Interviewer: This site on Ten1, from Schizosaccharomyces pombe, mixes greasy side chains with charged ones, and a binder must cover the former without leaving the latter buried and unpaired. Our candidate is a 66-residue minibinder.

Target: MDSAKLIFINQINDCKDGQKLRFLGCVQSYKNGILRLIDGSSSVTCDVTVVLPDVSIQKHEWLNIVGRKRQDGIVDVLLIRSAVGINLPRYRQMVSERQKCD

Starting binder: MSEKYRELLEKAEELMKDKNKNIKEIKDELSDIAEEFLASTRDAEDEESEKVFKKFIEYFRELRKR

This is the structural model for those sequences.
């Protein structure tokens, strides 16, 4: 089974190592292949060195991430998409409703 | 209704009726369709997009009950 688990950033630490994840986050910093994303008071460090994204990454930009959780809590990124202009309340409700189906 | 919204709703409706897919497949695919809808409504907050969004929420709630 290779589908990504749809989660919020504050839930990443509860996921199993190696779990394929999908989440939304706001760029706090991007330097030397390391992307720091935030959502409220929660944050995650993402390693994007394998992907080398074609998308311009700007501080404060919202991104949709697919990646795998590492043992140390860093996410190895597999896909990045821009989420500029996304309706955050709708996205959050969609994630919550999907999770209730688990 | 936008042609894109109609296409996405039709996909979701067909998915909800697909007898050849298990519940996990339906949930995951519905999430993909909903994500595409949300990407297509970037900056949109009109009545049409709200109705479509609520339909996706209703589908997830229906899946929870299966």
């Amino acid at each position: 089974m290779d589908s990504a688990k749809l989660i919020f950033i504050n839930q990443i630490n509860d996921c199993k190592d190696g779990q394929k994840l999908r989440f939304l986050g706001c760029v706090q910093s991007y330097k030397n292949g390391i992307l720091r994303l935030i959502d409220g008071s929660s944050s995650v460090t993402c390693d994007v060195t394998v992907v080398l994204p074609d998308v311009s990454i700007q501080k404060h930009e919202w991104l949709n991430i697919v990646g795998r959780k590492r043992q140390d809590g860093i996410v190895d990124v597999l896909l990045i998409r821009s989420a500029v202009g996304i309706n955050l309340p709708r996205y959050r409700q969609m994630v919550s409703e999907r999770q209730k189906c688990d | 209704m936008s042609e894109k919204y109609r296409e996405l709703l039709e996909k979701a409706e067909e998915l909800m009726k697909d007898k050849n897919k298990n519940i996990k497949e339906i949930k995951d695919e519905l999430s993909d369709i909903a994500e595409e809808f949300l990407a297509s409504t970037r900056d949109a907050e009109d009545e049409e997009s709200e109705k479509v969004f609520k339909k996706f929420i209703e589908y997830f709630r229906e899946l929870r009950k299966r």

How do they meet?

Designer: Through the binder's second and third helices and the loop between them. All structures and binding effects here are model predictions, so experiments might disagree. Each mutant alters the working design, meaning the best binder so far.

Interviewer: Do glutamine in place of Asp28, alanine in place of Thr41 and lysine in place of Asp46 reduce affinity?

Designer: Yes, predicted affinity falls. Gln28 keeps the hydrogen bond to target Ser3 but, being neutral, loses the salt bridge to target Arg98. Ala41 meets target Ile86 and the binder shifts, so the cause is uncertain.

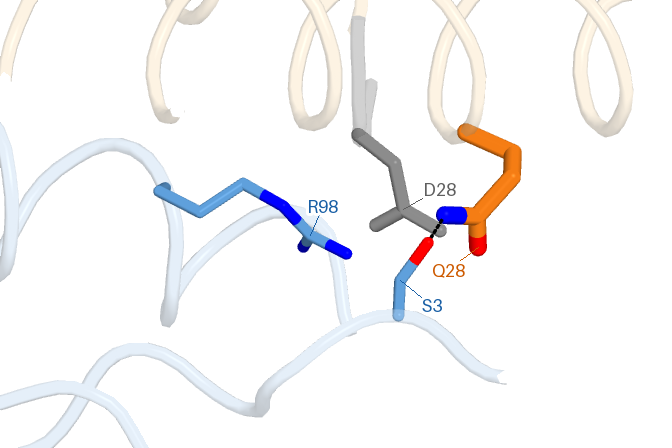
Glutamine (orange) in place of Asp28 (gray), with target Ser3 and Arg98 (blue). Dashes in these pictures mark polar contacts in a single prediction; a bond that most other predictions lack is treated as absent in the text.

Interviewer: Would glutamine in place of Lys27, glutamate in place of Leu38, glutamine in place of Glu45 and glutamate in place of Arg64 give a firmer hold?

Designer: No, a far weaker one is predicted. Glu38 pairs with target Arg90 but gives up leucine's contacts with target Tyr91 and Met94, while Glu64 sits near target Glu97. Lost packing and charge repulsion may both contribute.

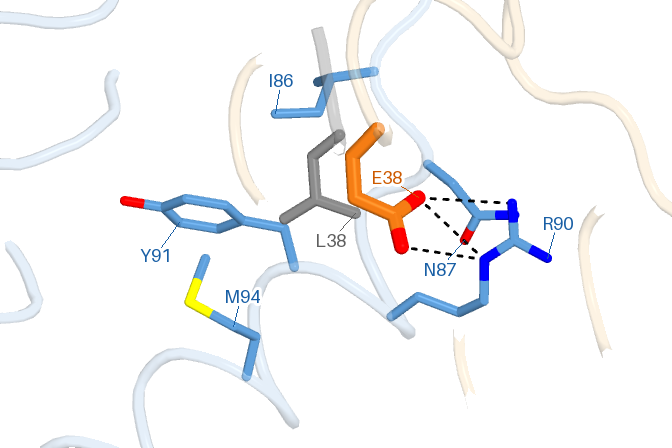
Glutamate in place of Leu38, with target Arg90, Tyr91 and Met94.

Interviewer: Would leucine in place of Asp28, histidine in place of Glu35, isoleucine in place of Arg42 and asparagine in place of Arg61 compromise the hold?

Designer: Yes, severely, by prediction. The original residues supply salt bridges to target Arg98, Arg22 and Glu97. This mutant cannot be placed reliably, so its contacts are unknown.

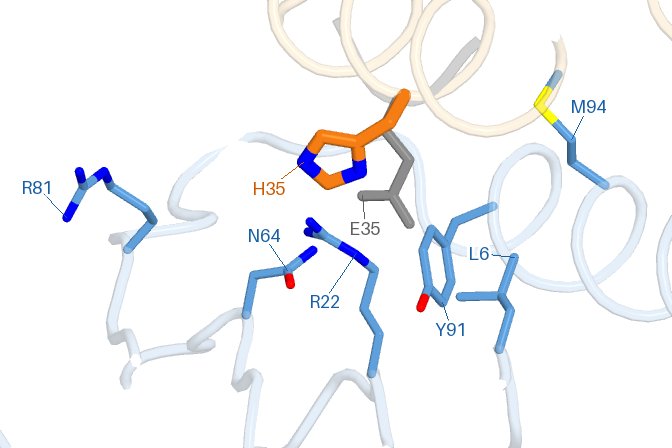
Histidine in place of Glu35, with target Arg22, Asn64 and Met94.

Interviewer: Are glycine in place of Arg42, threonine in place of Asp43 and serine in place of Glu50 deleterious?

Designer: Probably, though the prediction leaves doubt. The binder's loop loses its packing and backbone hydrogen bond with target Gly85, and position 50 trades a salt bridge to target Arg90 for a hydrogen bond.

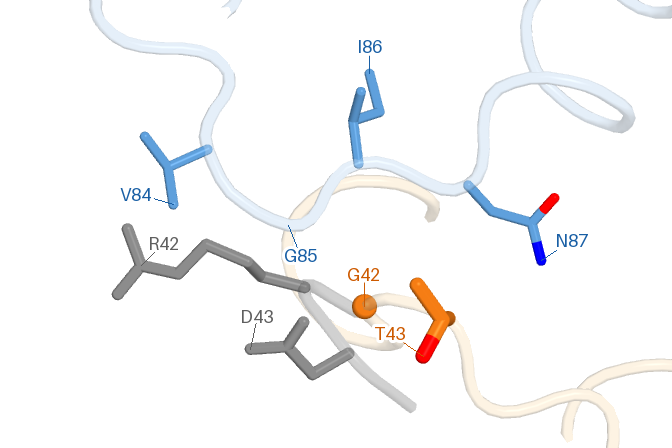
Glycine in place of Arg42 and threonine in place of Asp43, with target Gly85 and Asn87.

Interviewer: Should leucine in place of Lys27, threonine in place of Ala34, isoleucine in place of Glu35 and threonine in place of Ser49 worsen binding?

Designer: No, better binding is expected, and all four enter the working design. Thr34 now rests against target Met94, Ile35 exchanges polar bonds for packing that includes target Tyr91, and Leu27 still covers target Arg98 and Cys101. More nonpolar contact may help, but no mutation can be credited alone.

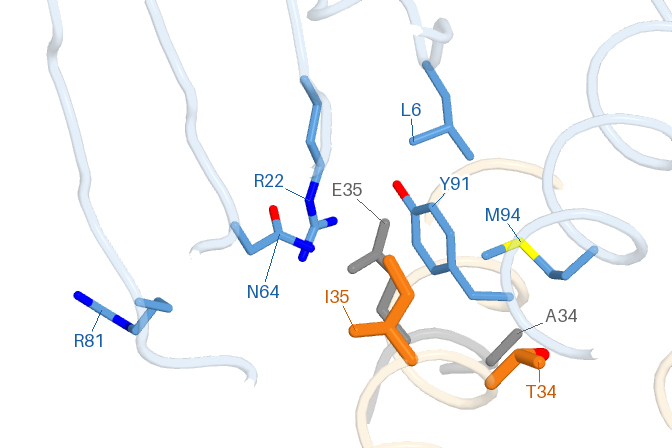
Isoleucine in place of Glu35 and threonine in place of Ala34, with target Arg22, Tyr91 and Met94.

Interviewer: With methionine in place of Leu38, is the binder less sticky?

Designer: No, it is modelled as about equally sticky. Methionine keeps leucine's contacts and reaches target Met94, but binder Ile35 loses touch with target Tyr91, perhaps cancelling the gain. Leucine stays.

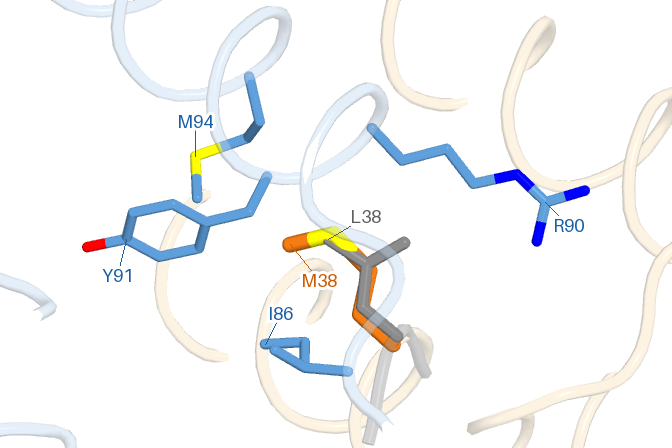
Methionine in place of Leu38, with target Ile86, Tyr91 and Met94.

Interviewer: Do alanine in place of Ile35 and tyrosine in place of both Arg42 and Glu50 reduce affinity?

Designer: No, computed affinity hardly moves. Ala35 loses most of isoleucine's packing, and Tyr50 leans on target Arg90 without a salt bridge. New contacts with target Asn87 may compensate.

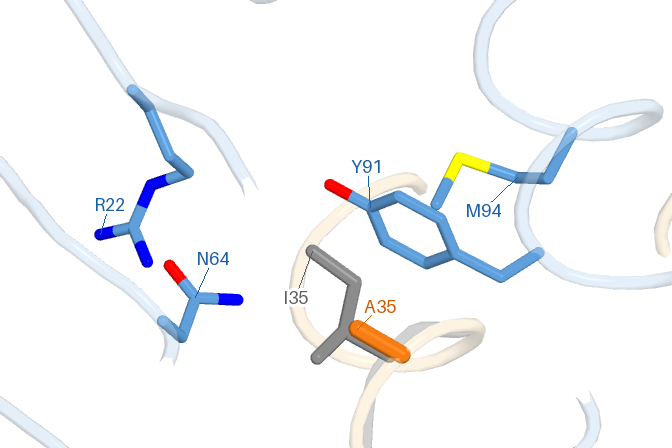
Alanine in place of Ile35, with target Arg22, Tyr91 and Met94.

Interviewer: With valine in place of Ser31, would the binder hold more firmly?

Designer: Yes, slightly more firmly in the prediction, so valine is kept. Serine only grazes target Leu6, Met94 and Arg98, whereas valine packs against all three. Its methyl groups probably suit the two greasy residues and arginine's hydrocarbon stem.

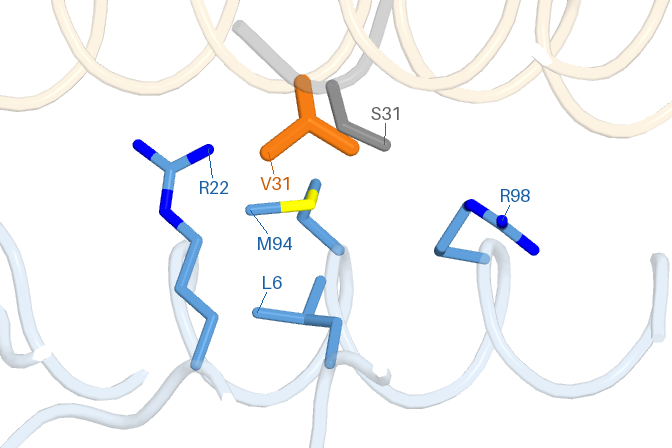
Valine in place of Ser31, with target Leu6, Met94 and Arg98.

Interviewer: Would isoleucine in place of Ala39, glycine in place of Arg42 and threonine in place of Asp43 compromise the hold?

Designer: Unlikely; the predicted hold tightens, and all three carry forward. Ile39 settles against target Ala83 and Ile86, where alanine offers little, and Gly42 keeps a backbone hydrogen bond to target Asn87. Both loop mutations also appear in an earlier, probably weaker mutant, which points toward isoleucine without isolating it.

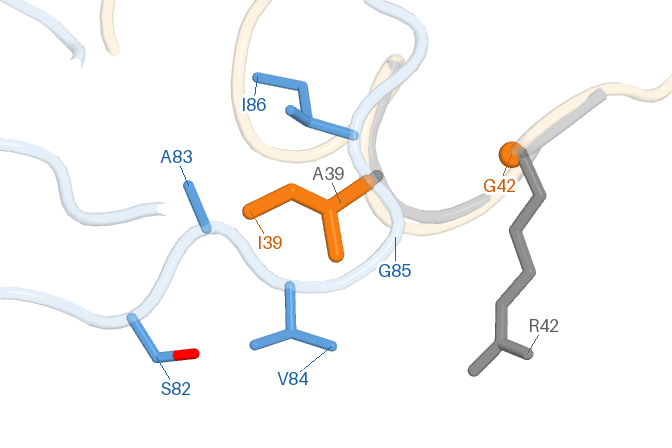
Isoleucine in place of Ala39 and glycine in place of Arg42, with target Ala83, Gly85 and Ile86.

Interviewer: Is leucine in place of Ile35 deleterious?

Designer: No, it is predicted to be neutral. Leucine stays against target Tyr91 and swaps target Met94 for Asn64, apparently an even trade.

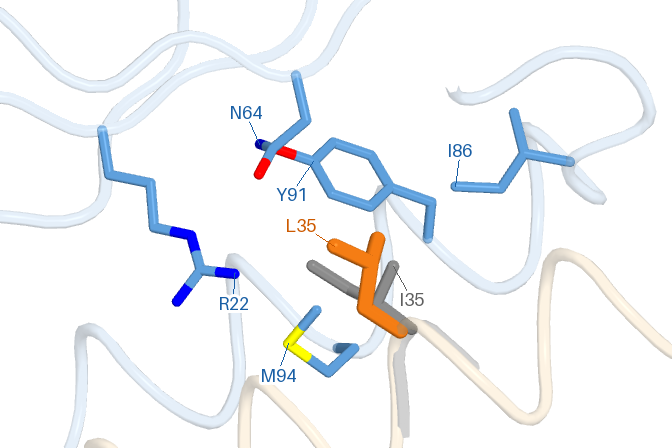
Leucine in place of Ile35, with target Asn64, Tyr91 and Met94.

Interviewer: Should a mutant with valine in place of Ala44, serine in place of Glu50 and alanine in place of Glu58 bind worse?

Designer: No, about the same is expected. Target Arg90 loses its backbone hydrogen bond with position 44 and its salt bridge with position 50, but bonds to Ser50 and touches binder Glu45, which may suffice. Position 58 has no lasting contact.

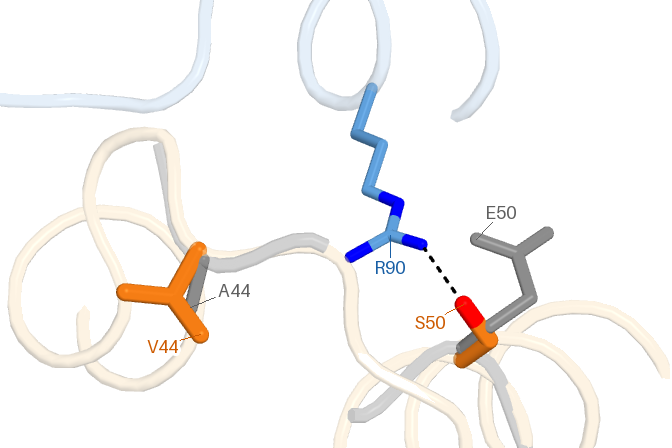
Valine in place of Ala44 and serine in place of Glu50, with target Arg90.

Interviewer: Is the binder less sticky with valine in place of Thr34, glutamate in place of Ile35, serine in place of Glu50 and glutamine in place of Lys54?

Designer: No, similarly sticky in the model. Val34 still covers target Met94, and Glu35 recovers its polar bonds to target Arg22 and Asn64. Position 35 seems to straddle polar and greasy surface, accepting either chemistry.

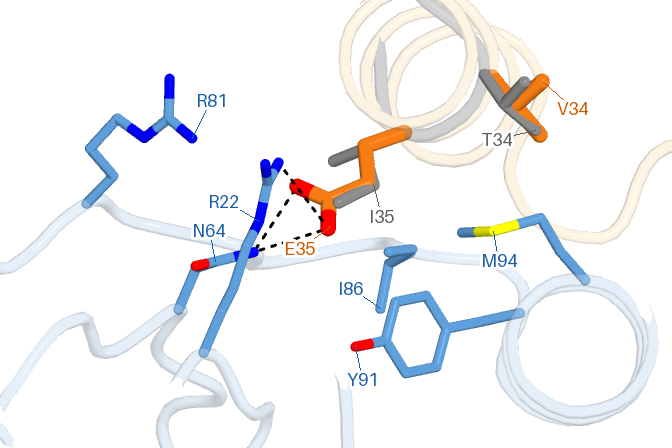
Glutamate in place of Ile35 and valine in place of Thr34, with target Arg22, Asn64 and Met94.

Interviewer: Do glycine in place of Leu27, aspartate in place of Val31, serine in place of Thr43 and tyrosine in place of Phe53 reduce affinity?

Designer: Yes, predicted affinity drops. Gly27 forfeits packing against target Arg98 and Cys101, and glycine tends to destabilize helices. Asp31 pairs with target Arg98 but puts charge against target Met94. These costs may outweigh Tyr53's new hydrogen bonds.

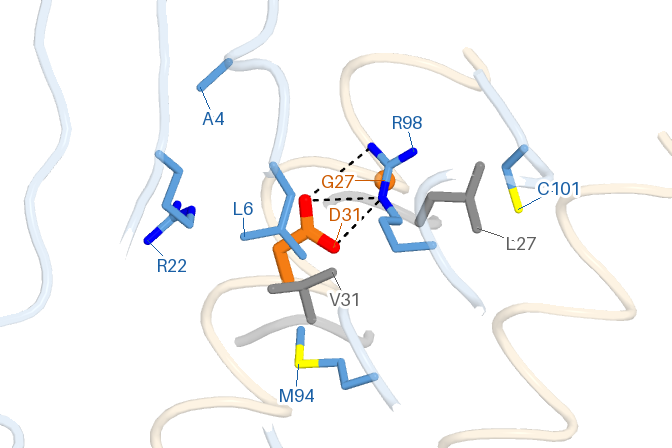
Aspartate in place of Val31 and glycine in place of Leu27, with target Met94, Arg98 and Cys101.

Interviewer: Would tyrosine in place of Lys24, with valine in place of Thr34, Leu38 and Arg64, give a firmer hold?

Designer: No, the modelled hold is looser. Tyr24 reaches target Met1 and Val64 removes a like charge beside target Lys100, but the shorter Val38 misses target Tyr91. The Glu38 mutant loses that contact too, while methionine keeps it, suggesting that nonpolar reach matters here.

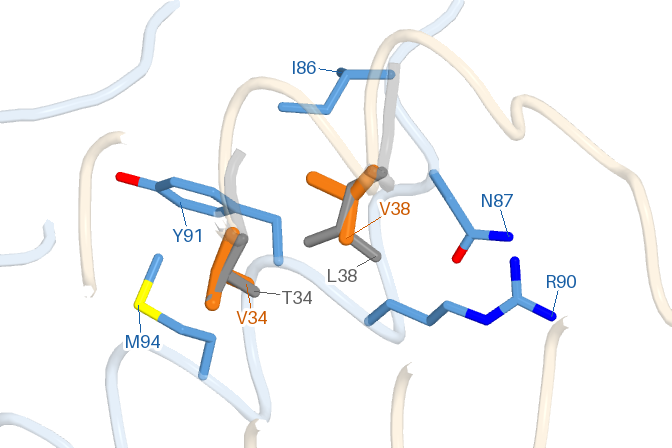
Valine in place of Leu38 and Thr34, with target Ile86, Tyr91 and Met94.

Interviewer: Would asparagine in place of Ala44 compromise the hold?

Designer: Unlikely; the predicted hold stays much the same. The backbone hydrogen bond with target Arg90 persists, and the new side chain apparently adds little.

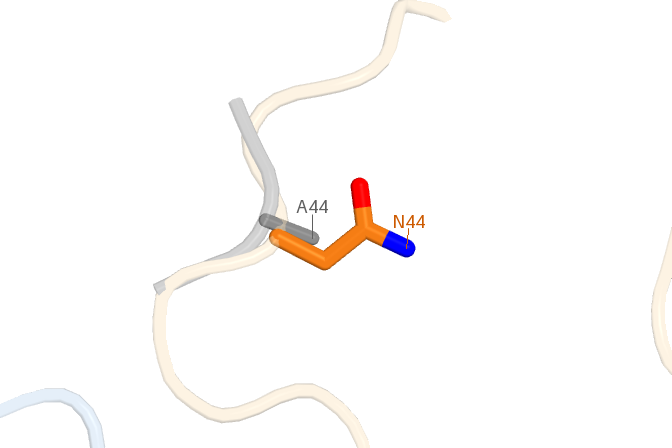
Asparagine in place of Ala44, with no target residue near enough to draw.

Interviewer: Are lysine in place of Glu47, serine in place of Glu50 and alanine in place of Glu58 deleterious?

Designer: No, they are computed as neutral. Positions 47 and 58 make no lasting target contact, and Ser50 again substitutes a hydrogen bond for the salt bridge to target Arg90.

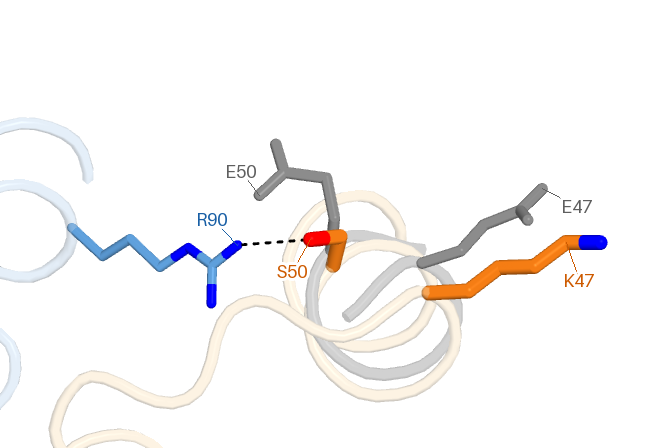
Serine in place of Glu50 and lysine in place of Glu47, with target Arg90.

Interviewer: Which design comes out best?

Designer: The working design carrying Leu27, Val31, Thr34, Ile35, Ile39, Gly42, Thr43 and Thr49, predicted to bind far better than the start. Its sequence is: MSEKYRELLEKAEELMKDKNKNIKEILDELVDITIEFLISTGTAEDEETEKVFKKFIEYFRELRKR

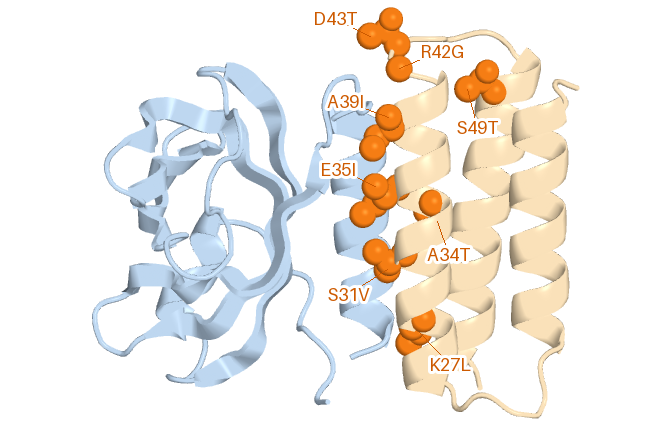
The final complex, with the target pale blue, the binder pale orange and mutated side chains as orange spheres.

Interviewer: So what does this target want?

Designer: The predictions favor a largely nonpolar face on the binder's second helix: leucine at 27 against target Arg98 and Cys101, valine at 31 and threonine or valine at 34 against target Met94, leucine or methionine at 38 reaching target Tyr91, and isoleucine at 39 against target Ala83 and Ile86. Binder Phe53, Ile57 and Phe60 add packing from the third helix.

Around that face, the best design keeps polar partners: Asp28 for target Ser3, Asp32 for target Arg22 and Arg61 for target Glu97. Positions 35 and 50 tolerate varied chemistry. Judging from combined mutations, the predictions disfavor glycine at 27, charge at 31, a short or charged residue at 38, an acid at 64, and removing several salt bridges at once.